# Designing a minibinder for a Vagococcus DUF3224 protein

The target is a DUF3224 domain-containing protein from Vagococcus.

Target sequence: MGKSLFKVNDWQEEFTIEEKIAHARAVYDIEGELTGKINVDYTILYLNYNKENSHQSSSVFEGFMIFDGEMNGRKGRFILRDKGSFIDNQYEAKVEVITGTGTGDFIGISGKGTYEPAEEGMLLNLMIN

Starting binder sequence: MSEPAKVTVDKDDSDSDDDSRDVDIEVEYDGKTIKKTVKIPKEQAYEWQMMAQIADVAPEIVDKDARELTMEIEYGGREMNYTRRYKD

The predicted pose of the binder on its target:
């Protein structure tokens, strides 16, 4: 059982329905048990968006995280499903490896993960089956 | 199209209270500079909170009628790029 710290490198967000639904594309750098890059594509539903005070908005989101890198000497790519919410300053998410998406040393990979807050970035605890 | 705003973020633990941290934000754009201190909850100090706080400050000197907010944010010895696009 190991932890990985991911941090935002790039975040691009565009409303598809103003103040309600956005698409976000992001790049994370991740280090630890997983080391490499994560490309992310989210759909975000804002529950109470205010343009002048966007930091107070609550949301629900769902997306895919494409990991490309290394884990314990295994190299390749796999995709995680990421689904959760940010409501009243509380972040919750479910993360799972999508079976059949592994390449290279990750062929056949499956698993689930959880997040923990960190001062800089977010800790991913991924349990591989 | 537009030039990114340059943003520097500094955390200062010595000024924080029990449940929040003061964060000093400096935004540079088109020869103008604004400095703000904002409070970010400690247990919820995810990078998304930081991005959202900066995105609420930057429009004070970035063109507030622009359909796109682009920033280069430096914090913790690293750099992050941020873009938000609006429809209206």
């Amino acid at each position: 059982m190991g932890k990985s710290l991911f941090k935002v490198n790039d975040w691009q967000e565009e409303f598809t329905i103003e103040e309600k639904i956005a698409h976000a594309r992001a790049v994370y750098d991740i280090e630890g048990e997983l080391t490499g890059k994560i490309n992310v594509d989210y759909t975000i539903l804002y529950l109470n968006y205010n343009k002048e005070n966007s930091h107070q908005s609550s949301s629900v989101f769902e997306g895919f995280m494409i990991f490309d890198g290394e884990m314990n000497g295994r190299k390749g790519r796999f995709i995680l499903r990421d689904k959760g919410s940010f409501i009243d300053n509380q972040y919750e998410a479910k993360v799972e490896v999508i079976t059949g998406t592994g390449t290279g040393d990750f062929i056949g990979i499956s698993g689930k993960g959880t997040y923990e807050p960190a001062e800089e970035g977010m800790l991913l605890n991924l349990m591989i089956n | 199209m537009s030039e990114p705003a340059k943003v520097t973020v500094d955390k200062d633990d010595s000024d924080s209270d029990d449940d929040s941290r003061d964060v000093d934000i400096e935004v540079e754009y088109d020869g103008k500079t604004i400095k703000k201190t904002v409070k970010i909850p400690k247990e919820q100090a995810y990078e998304w909170q930081m991005m959202a706080q900066i995105a609420d400050v930057a429009p004070e000197i970035v063109d507030k009628d622009a359909r796109e907010l682009t920033m280069e944010i430096e914090y913790g010895g690293r750099e992050m790029n941020y873009t938000r696009r609006y429809k209206d």

Every structure and outcome here comes from computational prediction, and none has been measured in an experiment.

1. The first variant applies R21S+E43Y+M80W+R84L to the starting binder, which serves as the working design. Binder Arg21 forms a salt bridge with target Glu119, Glu43 grazes target Pro117, Met80 rests on target Val8 and Asn9, and Arg84 pairs with target Glu13 while hydrogen bonding to target Tyr46. The result is a large predicted loss. Both salt bridges and the hydrogen bond disappear, as does a backbone bond from binder Asn81 to target Asn9. Removing positive charges from beside acidic residues probably contributes.

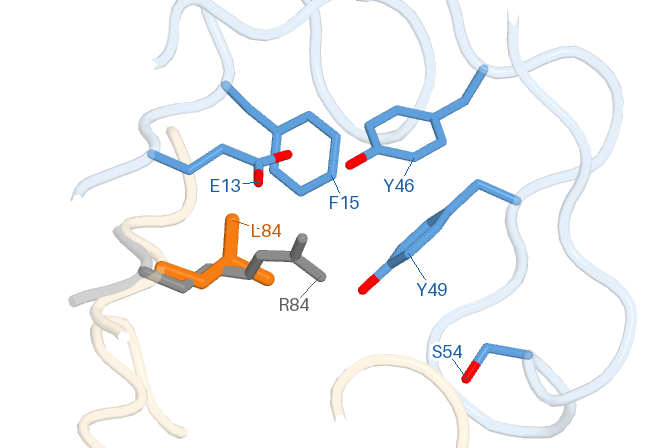
Binder mutation R84L, with the old side chain in gray, the new one in orange, and target residues including Glu13, Phe15 and Tyr46 in blue. Dashes in these pictures mark polar contacts in a single prediction; the discussion ignores those that don't recur across predictions.

2. W48P+N81K changes binder Trp48, nestled among target Trp11, Tyr28, Tyr91 and Met122, and binder Asn81, whose backbone pairs with target Asn9 and Trp11. A large predicted loss follows. Lys81 keeps the backbone pairing, but Pro48 reaches only target Met122. Proline is the likelier cause, since it removes a broad aromatic surface and can distort the helix.

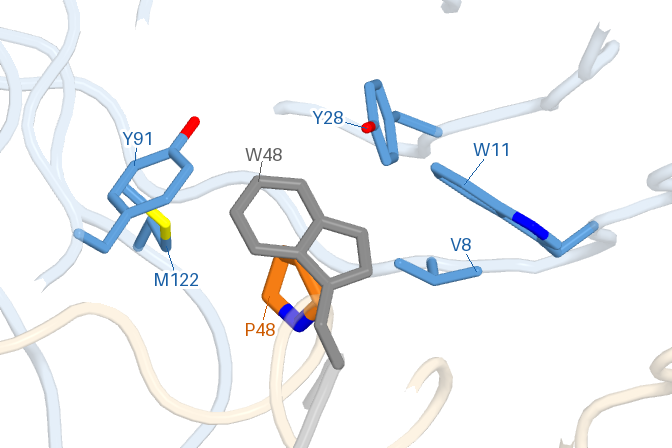
W48P beside target Trp11, Tyr28, Tyr91 and Met122.

3. In Q53V+R85K, the helix residue Gln53 starts against target His55, while the strand residue Arg85 lies on target Glu14 and makes backbone bonds to target Glu13 and Phe15. The variant gives a predicted loss. Val53 still meets target His55, but Lys85 lacks the bond to target Phe15. Frayed strand pairing or valine's low preference for helices could be responsible.

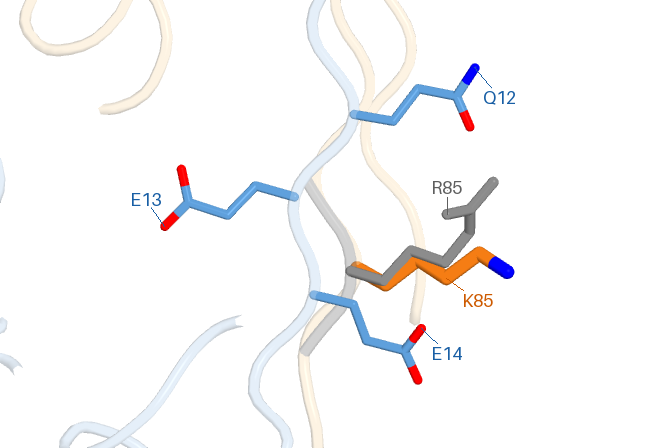
R85K with target Gln12, Glu13 and Glu14.

4. E47P+Q53R+R84K+Y86R spans a loop, the helix and the pairing strand. Binder Glu47 bonds to the backbone of target Val8, Gln53 meets target His55, Arg84 pairs with target Glu13, and Tyr86 leans on target Phe15 and Lys51. The predicted loss is large. The binder can no longer be placed reliably, so there are no new contacts to interpret.

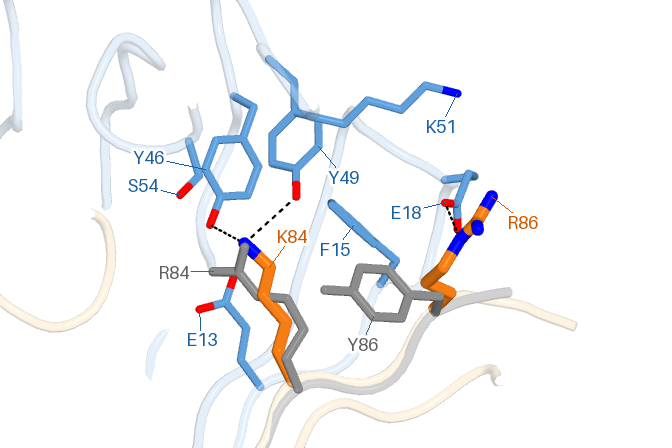
R84K+Y86R near target Glu13, Phe15, Tyr46 and Lys51.

5. D56L+E79R replaces binder Asp56, which hydrogen bonds to target Ser54 and His55, and binder Glu79, which only brushes target Asn9. This brings a large predicted loss, with no dependable binding arrangement. Leucine's side chain cannot accept the hydrogen bonds that aspartate does, a plausible cost, though the charge reversal at position 79 may also matter.

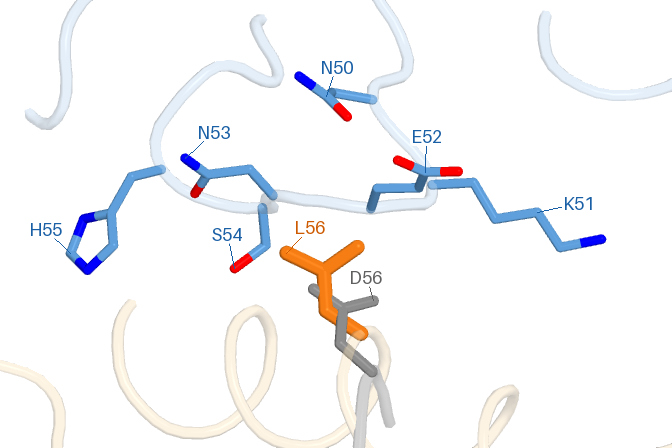
D56L alongside target Asn53, Ser54 and His55.

6. M80R+N81D alters neighbors on the pairing strand, where Met80 covers target Val8 and Asn9, and Asn81 bonds to the backbone of target Asn9 and Trp11. The outcome is a predicted loss. Arg80 gains a salt bridge to target Glu120 but leaves target Val8, and Asp81 keeps its backbone bonds while sitting near target Asp10. Lost hydrophobic contact and repulsion between the aspartates may outweigh the new bridge.

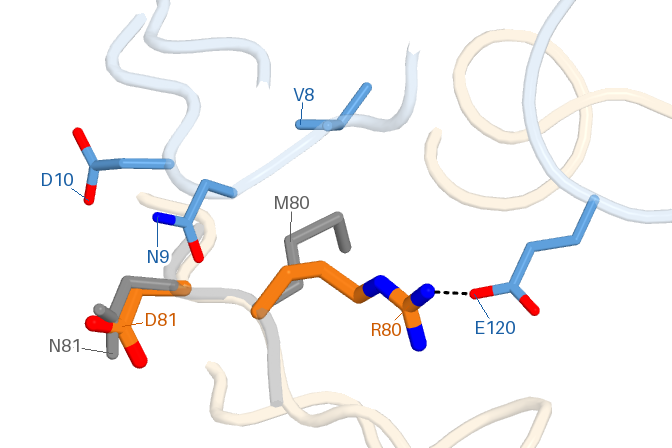
M80R+N81D with target Val8, Asn9, Asp10 and Glu120.

7. A52T+Q53T changes two binder helix residues, Ala52 and Gln53, that both lie against target His55. Together they produce a large predicted loss. Thr52 keeps its contact, while Thr53 scarcely reaches the histidine. That small change explains little, but threonine branches close to the backbone, and two in succession may destabilize the helix.

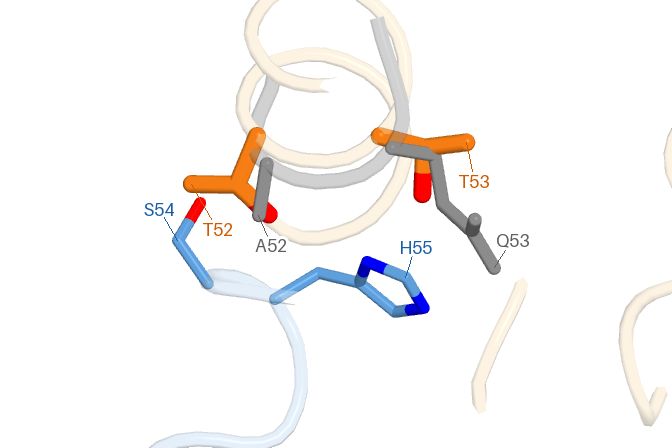
A52T+Q53T next to target Ser54 and His55.

8. Next comes E43D+R78G+E79K+K87L. Binder Glu43 and Glu79 make only glancing contacts, Arg78 lies against target Lys7 and bonds to the backbone of target Val8, and Lys87 touches target Phe15, Thr16 and Glu18. A predicted loss results. Leu87 adds contact with target Ile17 and a backbone bond to target Glu18, but Gly78 has no lasting contact. Arginine may contribute more at position 78 than its closeness to a positive lysine costs.

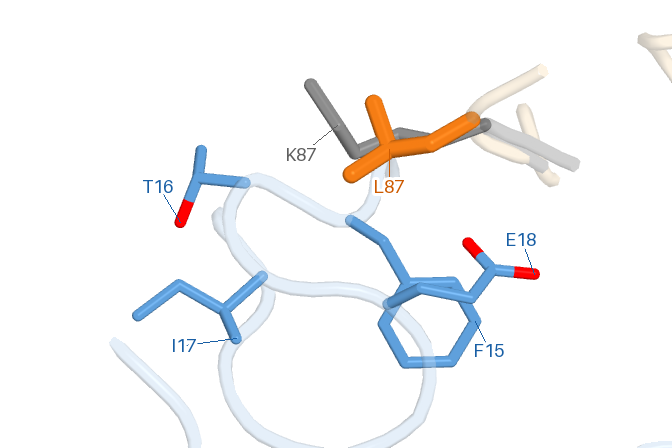
K87L against target Phe15, Thr16, Ile17 and Glu18.

9. W48E+Q53M substitutes binder Trp48, in its largely aromatic patch of the target, and binder Gln53, beside target His55. The prediction is a large loss, and the binder's position becomes uncertain. Putting a charged carboxylate into that patch is probably unfavorable, although the effect of Met53 cannot be separated out.

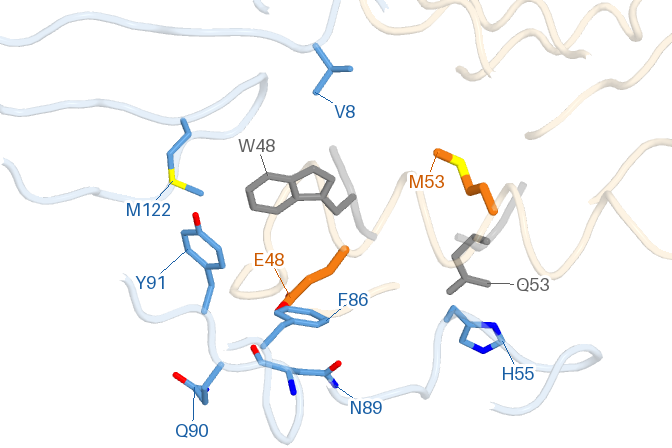
W48E+Q53M laid onto the earlier design's pose, with target His55, Phe86, Tyr91 and Met122.

10. Y46F+D56L combines a change at binder Tyr46, which has no stable target contact, with replacement of Asp56, the hydrogen-bond partner of target Ser54 and His55. It registers a predicted loss. Phe46 skims target Glu119, and Leu56 rests on target Lys51 and Ser54 without the former hydrogen bonds. Both variants containing D56L lose, which suggests that this site prefers a polar acceptor.

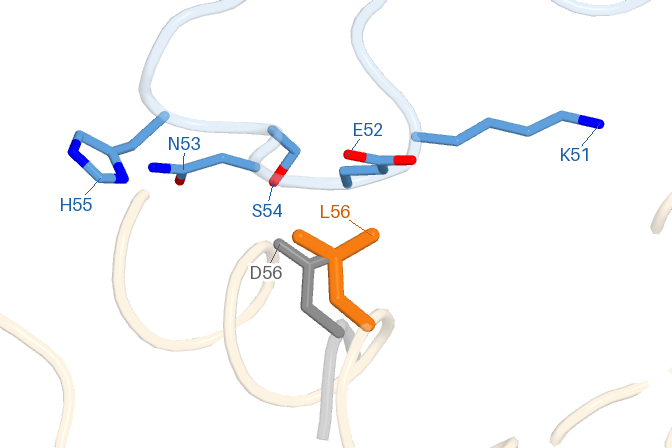
D56L with target Lys51, Ser54 and His55.

11. K11N+Y46V+M51I+T83Q changes binder Tyr46 along with three contacting residues. Binder Lys11 forms salt bridges to target Glu119 and Glu120, Met51 sits on target Val8 and Trp11, and Thr83 pairs with the target strand while touching its Gln12. There is a large predicted loss, and no trustworthy bound structure emerges. Losing the lysine's charge is one possible cause among several.

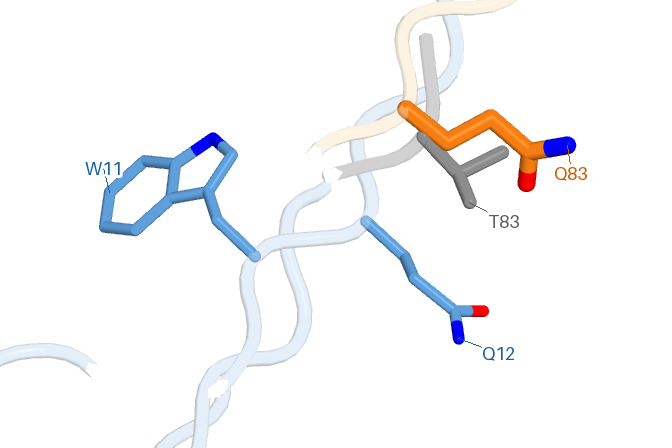
T83Q beside target Trp11 and Gln12.

12. A45L+N81K enlarges binder Ala45, a loop residue just reaching target Ala118, and replaces Asn81, whose backbone pairs with target Asn9 and Trp11. The pair yields a large predicted loss. Leu45 grazes target Glu119 and Lys81 preserves the backbone bonds, so the contacts do not explain the result. The loop may accommodate leucine poorly.

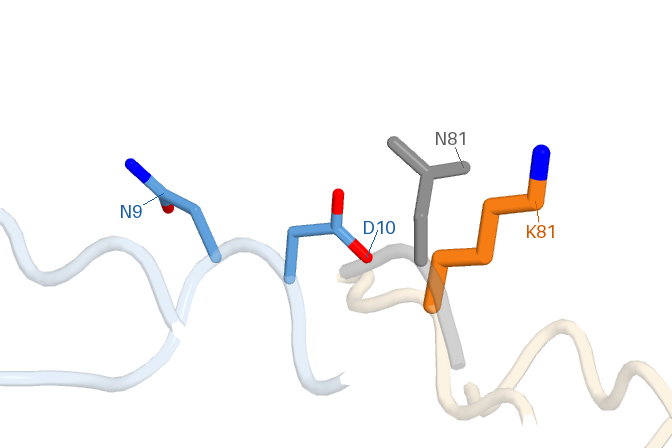
N81K near target Asn9 and Asp10.

13. Y46G+G76K changes two binder loop residues, Tyr46 and Gly76, neither in steady contact with the target. The variant shows a predicted loss. Lys76 nevertheless gains a salt bridge to target Glu119, and Gly46 lightly touches target Ala118 and Glu119. Added flexibility at position 46, or loss of a useful glycine at 76, might offset the new contacts.

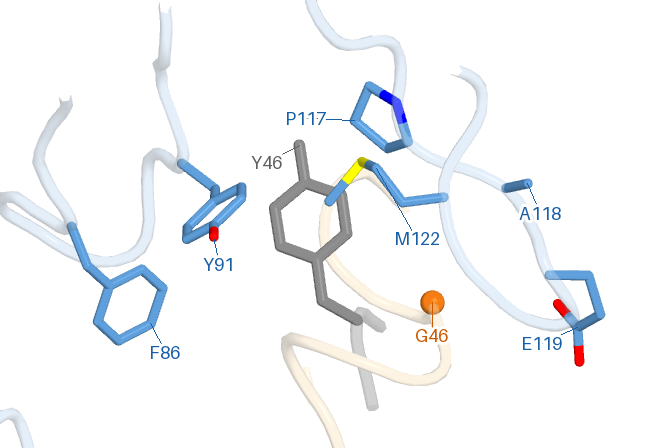
Y46G with target Tyr91, Pro117, Ala118 and Glu119.

14. E43F+E47T+M80I+N81K is made on a working design that is still the starting sequence. Binder Glu43 grazes target Pro117, Glu47 contacts target Lys7 and Val8, Met80 covers target Val8 and Asn9, and Asn81 pairs with the target strand. This gives a predicted gain and becomes the working design. The binder shifts, with Phe43 settling against target Tyr91, Pro117 and Met122 and Thr47 making only light contacts. Ile80 stays on target Val8, and Lys81 retains the backbone pairing. New salt bridges join binder Arg21 to target Glu120 and binder Lys42 to target Glu119. Covering hydrophobic surface with phenylalanine is an attractive explanation, but no mutation is tested alone.

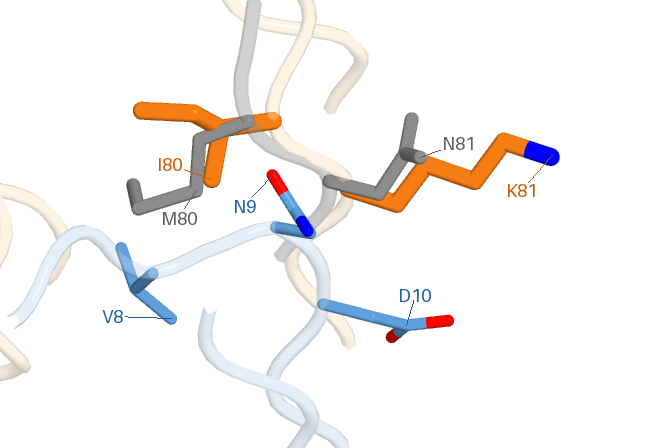
M80I+N81K alongside target Val8, Asn9 and Asp10.

15. M51L+A52L changes the binder helix where Met51 meets target Val8 and Trp11 and Ala52 meets target His55. The outcome is a predicted gain, and both mutations join the working design. Leu51 keeps the same partners, while Leu52 reaches target Ser54 as well as His55. Binder Thr47 and Gln49 gain contacts with target Tyr91, and binder Trp48 with target Ile44. Leucine favors helices, and the pair may fill this part of the interface more snugly.

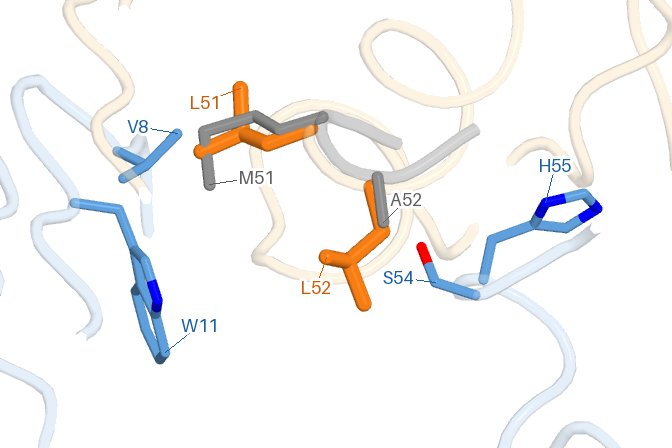
M51L+A52L with target Val8, Trp11, Ser54 and His55.

16. K11R+K42V+R85E+K87P replaces four basic residues. Binder Lys11 pairs with target Glu120, Lys42 with target Glu119 and the backbone of target Gly121, and Arg85 and Lys87 run along the target between Glu13 and Glu18. A large predicted loss ensues. Arg11 bonds to the backbone of target Glu119 without a salt bridge, and Val42 loses steady contact. Glu85 sits near the like charge of target Glu14, and positions 85 and 87 each give up a backbone bond. Poorer charge matching and weaker strand pairing probably both contribute.

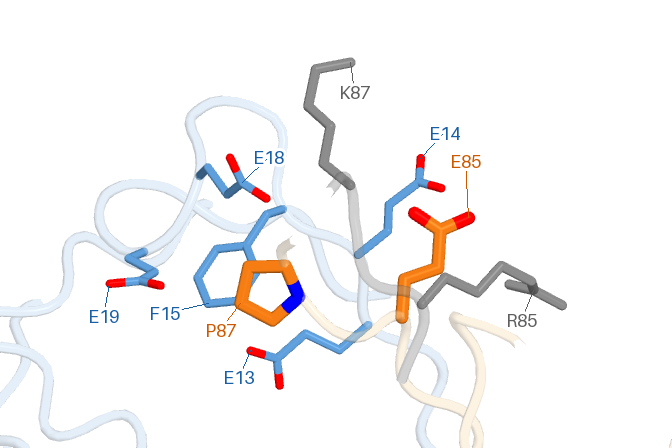
R85E+K87P near target Glu14, Phe15 and Glu18, with the old binder laid onto the new pose.

17. Y46G+Y82F alters two binder tyrosines. Binder Tyr46 now lies against target Lys7 and Glu120 and pairs with the backbone of target Val8, while Tyr82 rests on target Trp11. The predicted loss is large. Phe82 keeps its contact, but Gly46 hardly reaches target Val8, and binder Thr47 and Gln49 lose their hold on target Tyr91. Glycine may loosen the loop, consistent with variant 13, although the missing hydroxyl at position 82 could also count.

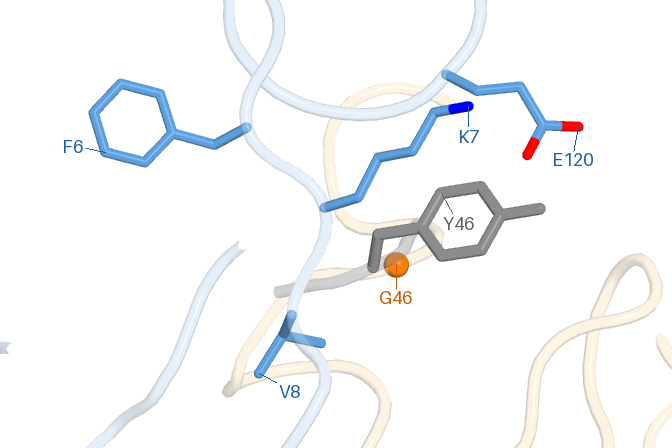
Y46G beside target Phe6, Lys7, Val8 and Glu120.

18. In A45G+R78M+I80M+D88H, binder Ala45 starts against target Glu120, Ile80 against target Val8 and Asn9, and Asp88 with a backbone bond to target Glu18. Binder Arg78 hydrogen bonds to target Lys7, Val8 and Asn9 and forms a salt bridge with target Asp29. The variant suffers a large predicted loss, leaving its placement unresolved. Methionine cannot reproduce arginine's polar network, which may be part of the reason.

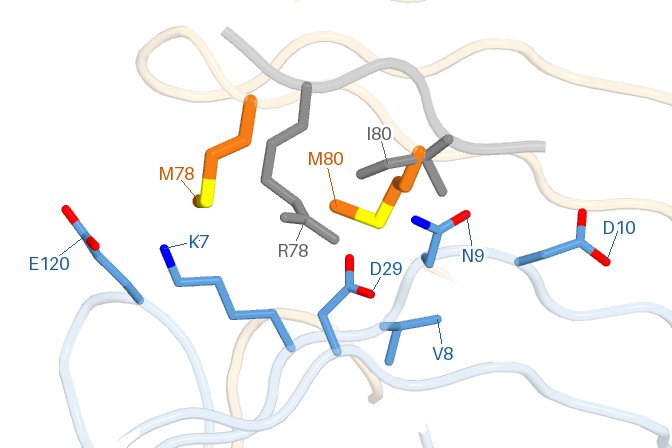
R78M+I80M near target Lys7, Val8, Asn9 and Asp29.

19. K11I+Q44R changes binder Lys11, salt-bridged to target Glu120, and binder Gln44, hydrogen bonded to target Asn89. It leads to a large predicted loss. Arg44 keeps that bond and adds one to the backbone of target His55, but Ile11 has no lasting contact. Binder Arg21 and Lys42 also lose their salt bridges, so a weakened hold on the target's acidic loop is a likely cause.

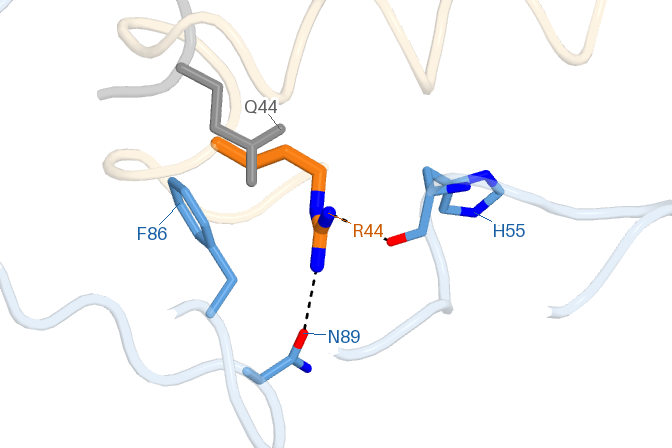
Q44R with target His55, Phe86 and Asn89.

The best design overall is variant 15, which carries E43F+E47T+M51L+A52L+M80I+N81K. It shows a large predicted gain over the start, with a confidently modelled interface.

Final binder sequence: MSEPAKVTVDKDDSDSDDDSRDVDIEVEYDGKTIKKTVKIPKFQAYTWQMLLQIADVAPEIVDKDARELTMEIEYGGREIKYTRRYKD

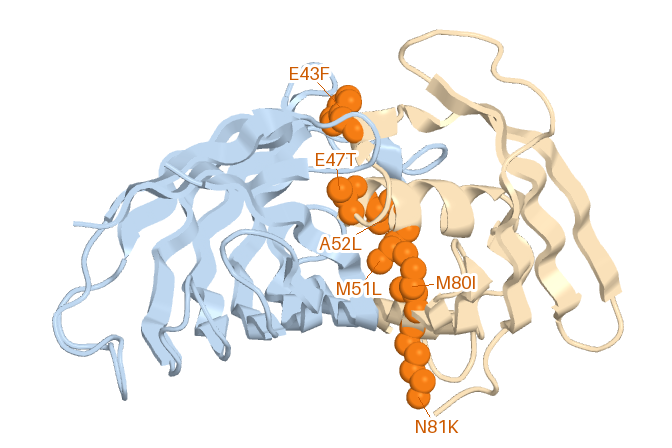
The whole final complex, with the target in pale blue, the binder in pale orange, and side chains that differ from the start as orange spheres.

The predictions favor a binder whose residues 81 to 85 pair backbone to backbone with the target strand from Asn9 to Phe15. Along and beside this stretch, they favor Arg78 for its polar network, a hydrophobic residue at 80 over target Val8, and Arg84 opposite target Glu13. The target's acidic Glu119 and Glu120 are matched by binder Lys11, Arg21 and Lys42.

In the binder's loop and helix, the preferred arrangement has aromatic residues at 43, 46 and 48, with Phe43 and Thr47 on target Tyr91 and Met122, and Trp48 against target Trp11. Leucines suit positions 51 and 52, and Asp56 supplies hydrogen bonds to target Ser54 and His55.

Because every variant combines mutations, these preferences remain inferences. The predictions argue against proline or a negative charge at binder position 48, glycine at 46, paired threonines in the helix, leucine at 56, and acidic residues facing target Asp10 or Glu14. They also favor preserving the existing salt bridges and hydrophobic contacts, since a new contact elsewhere often fails to make up for their loss.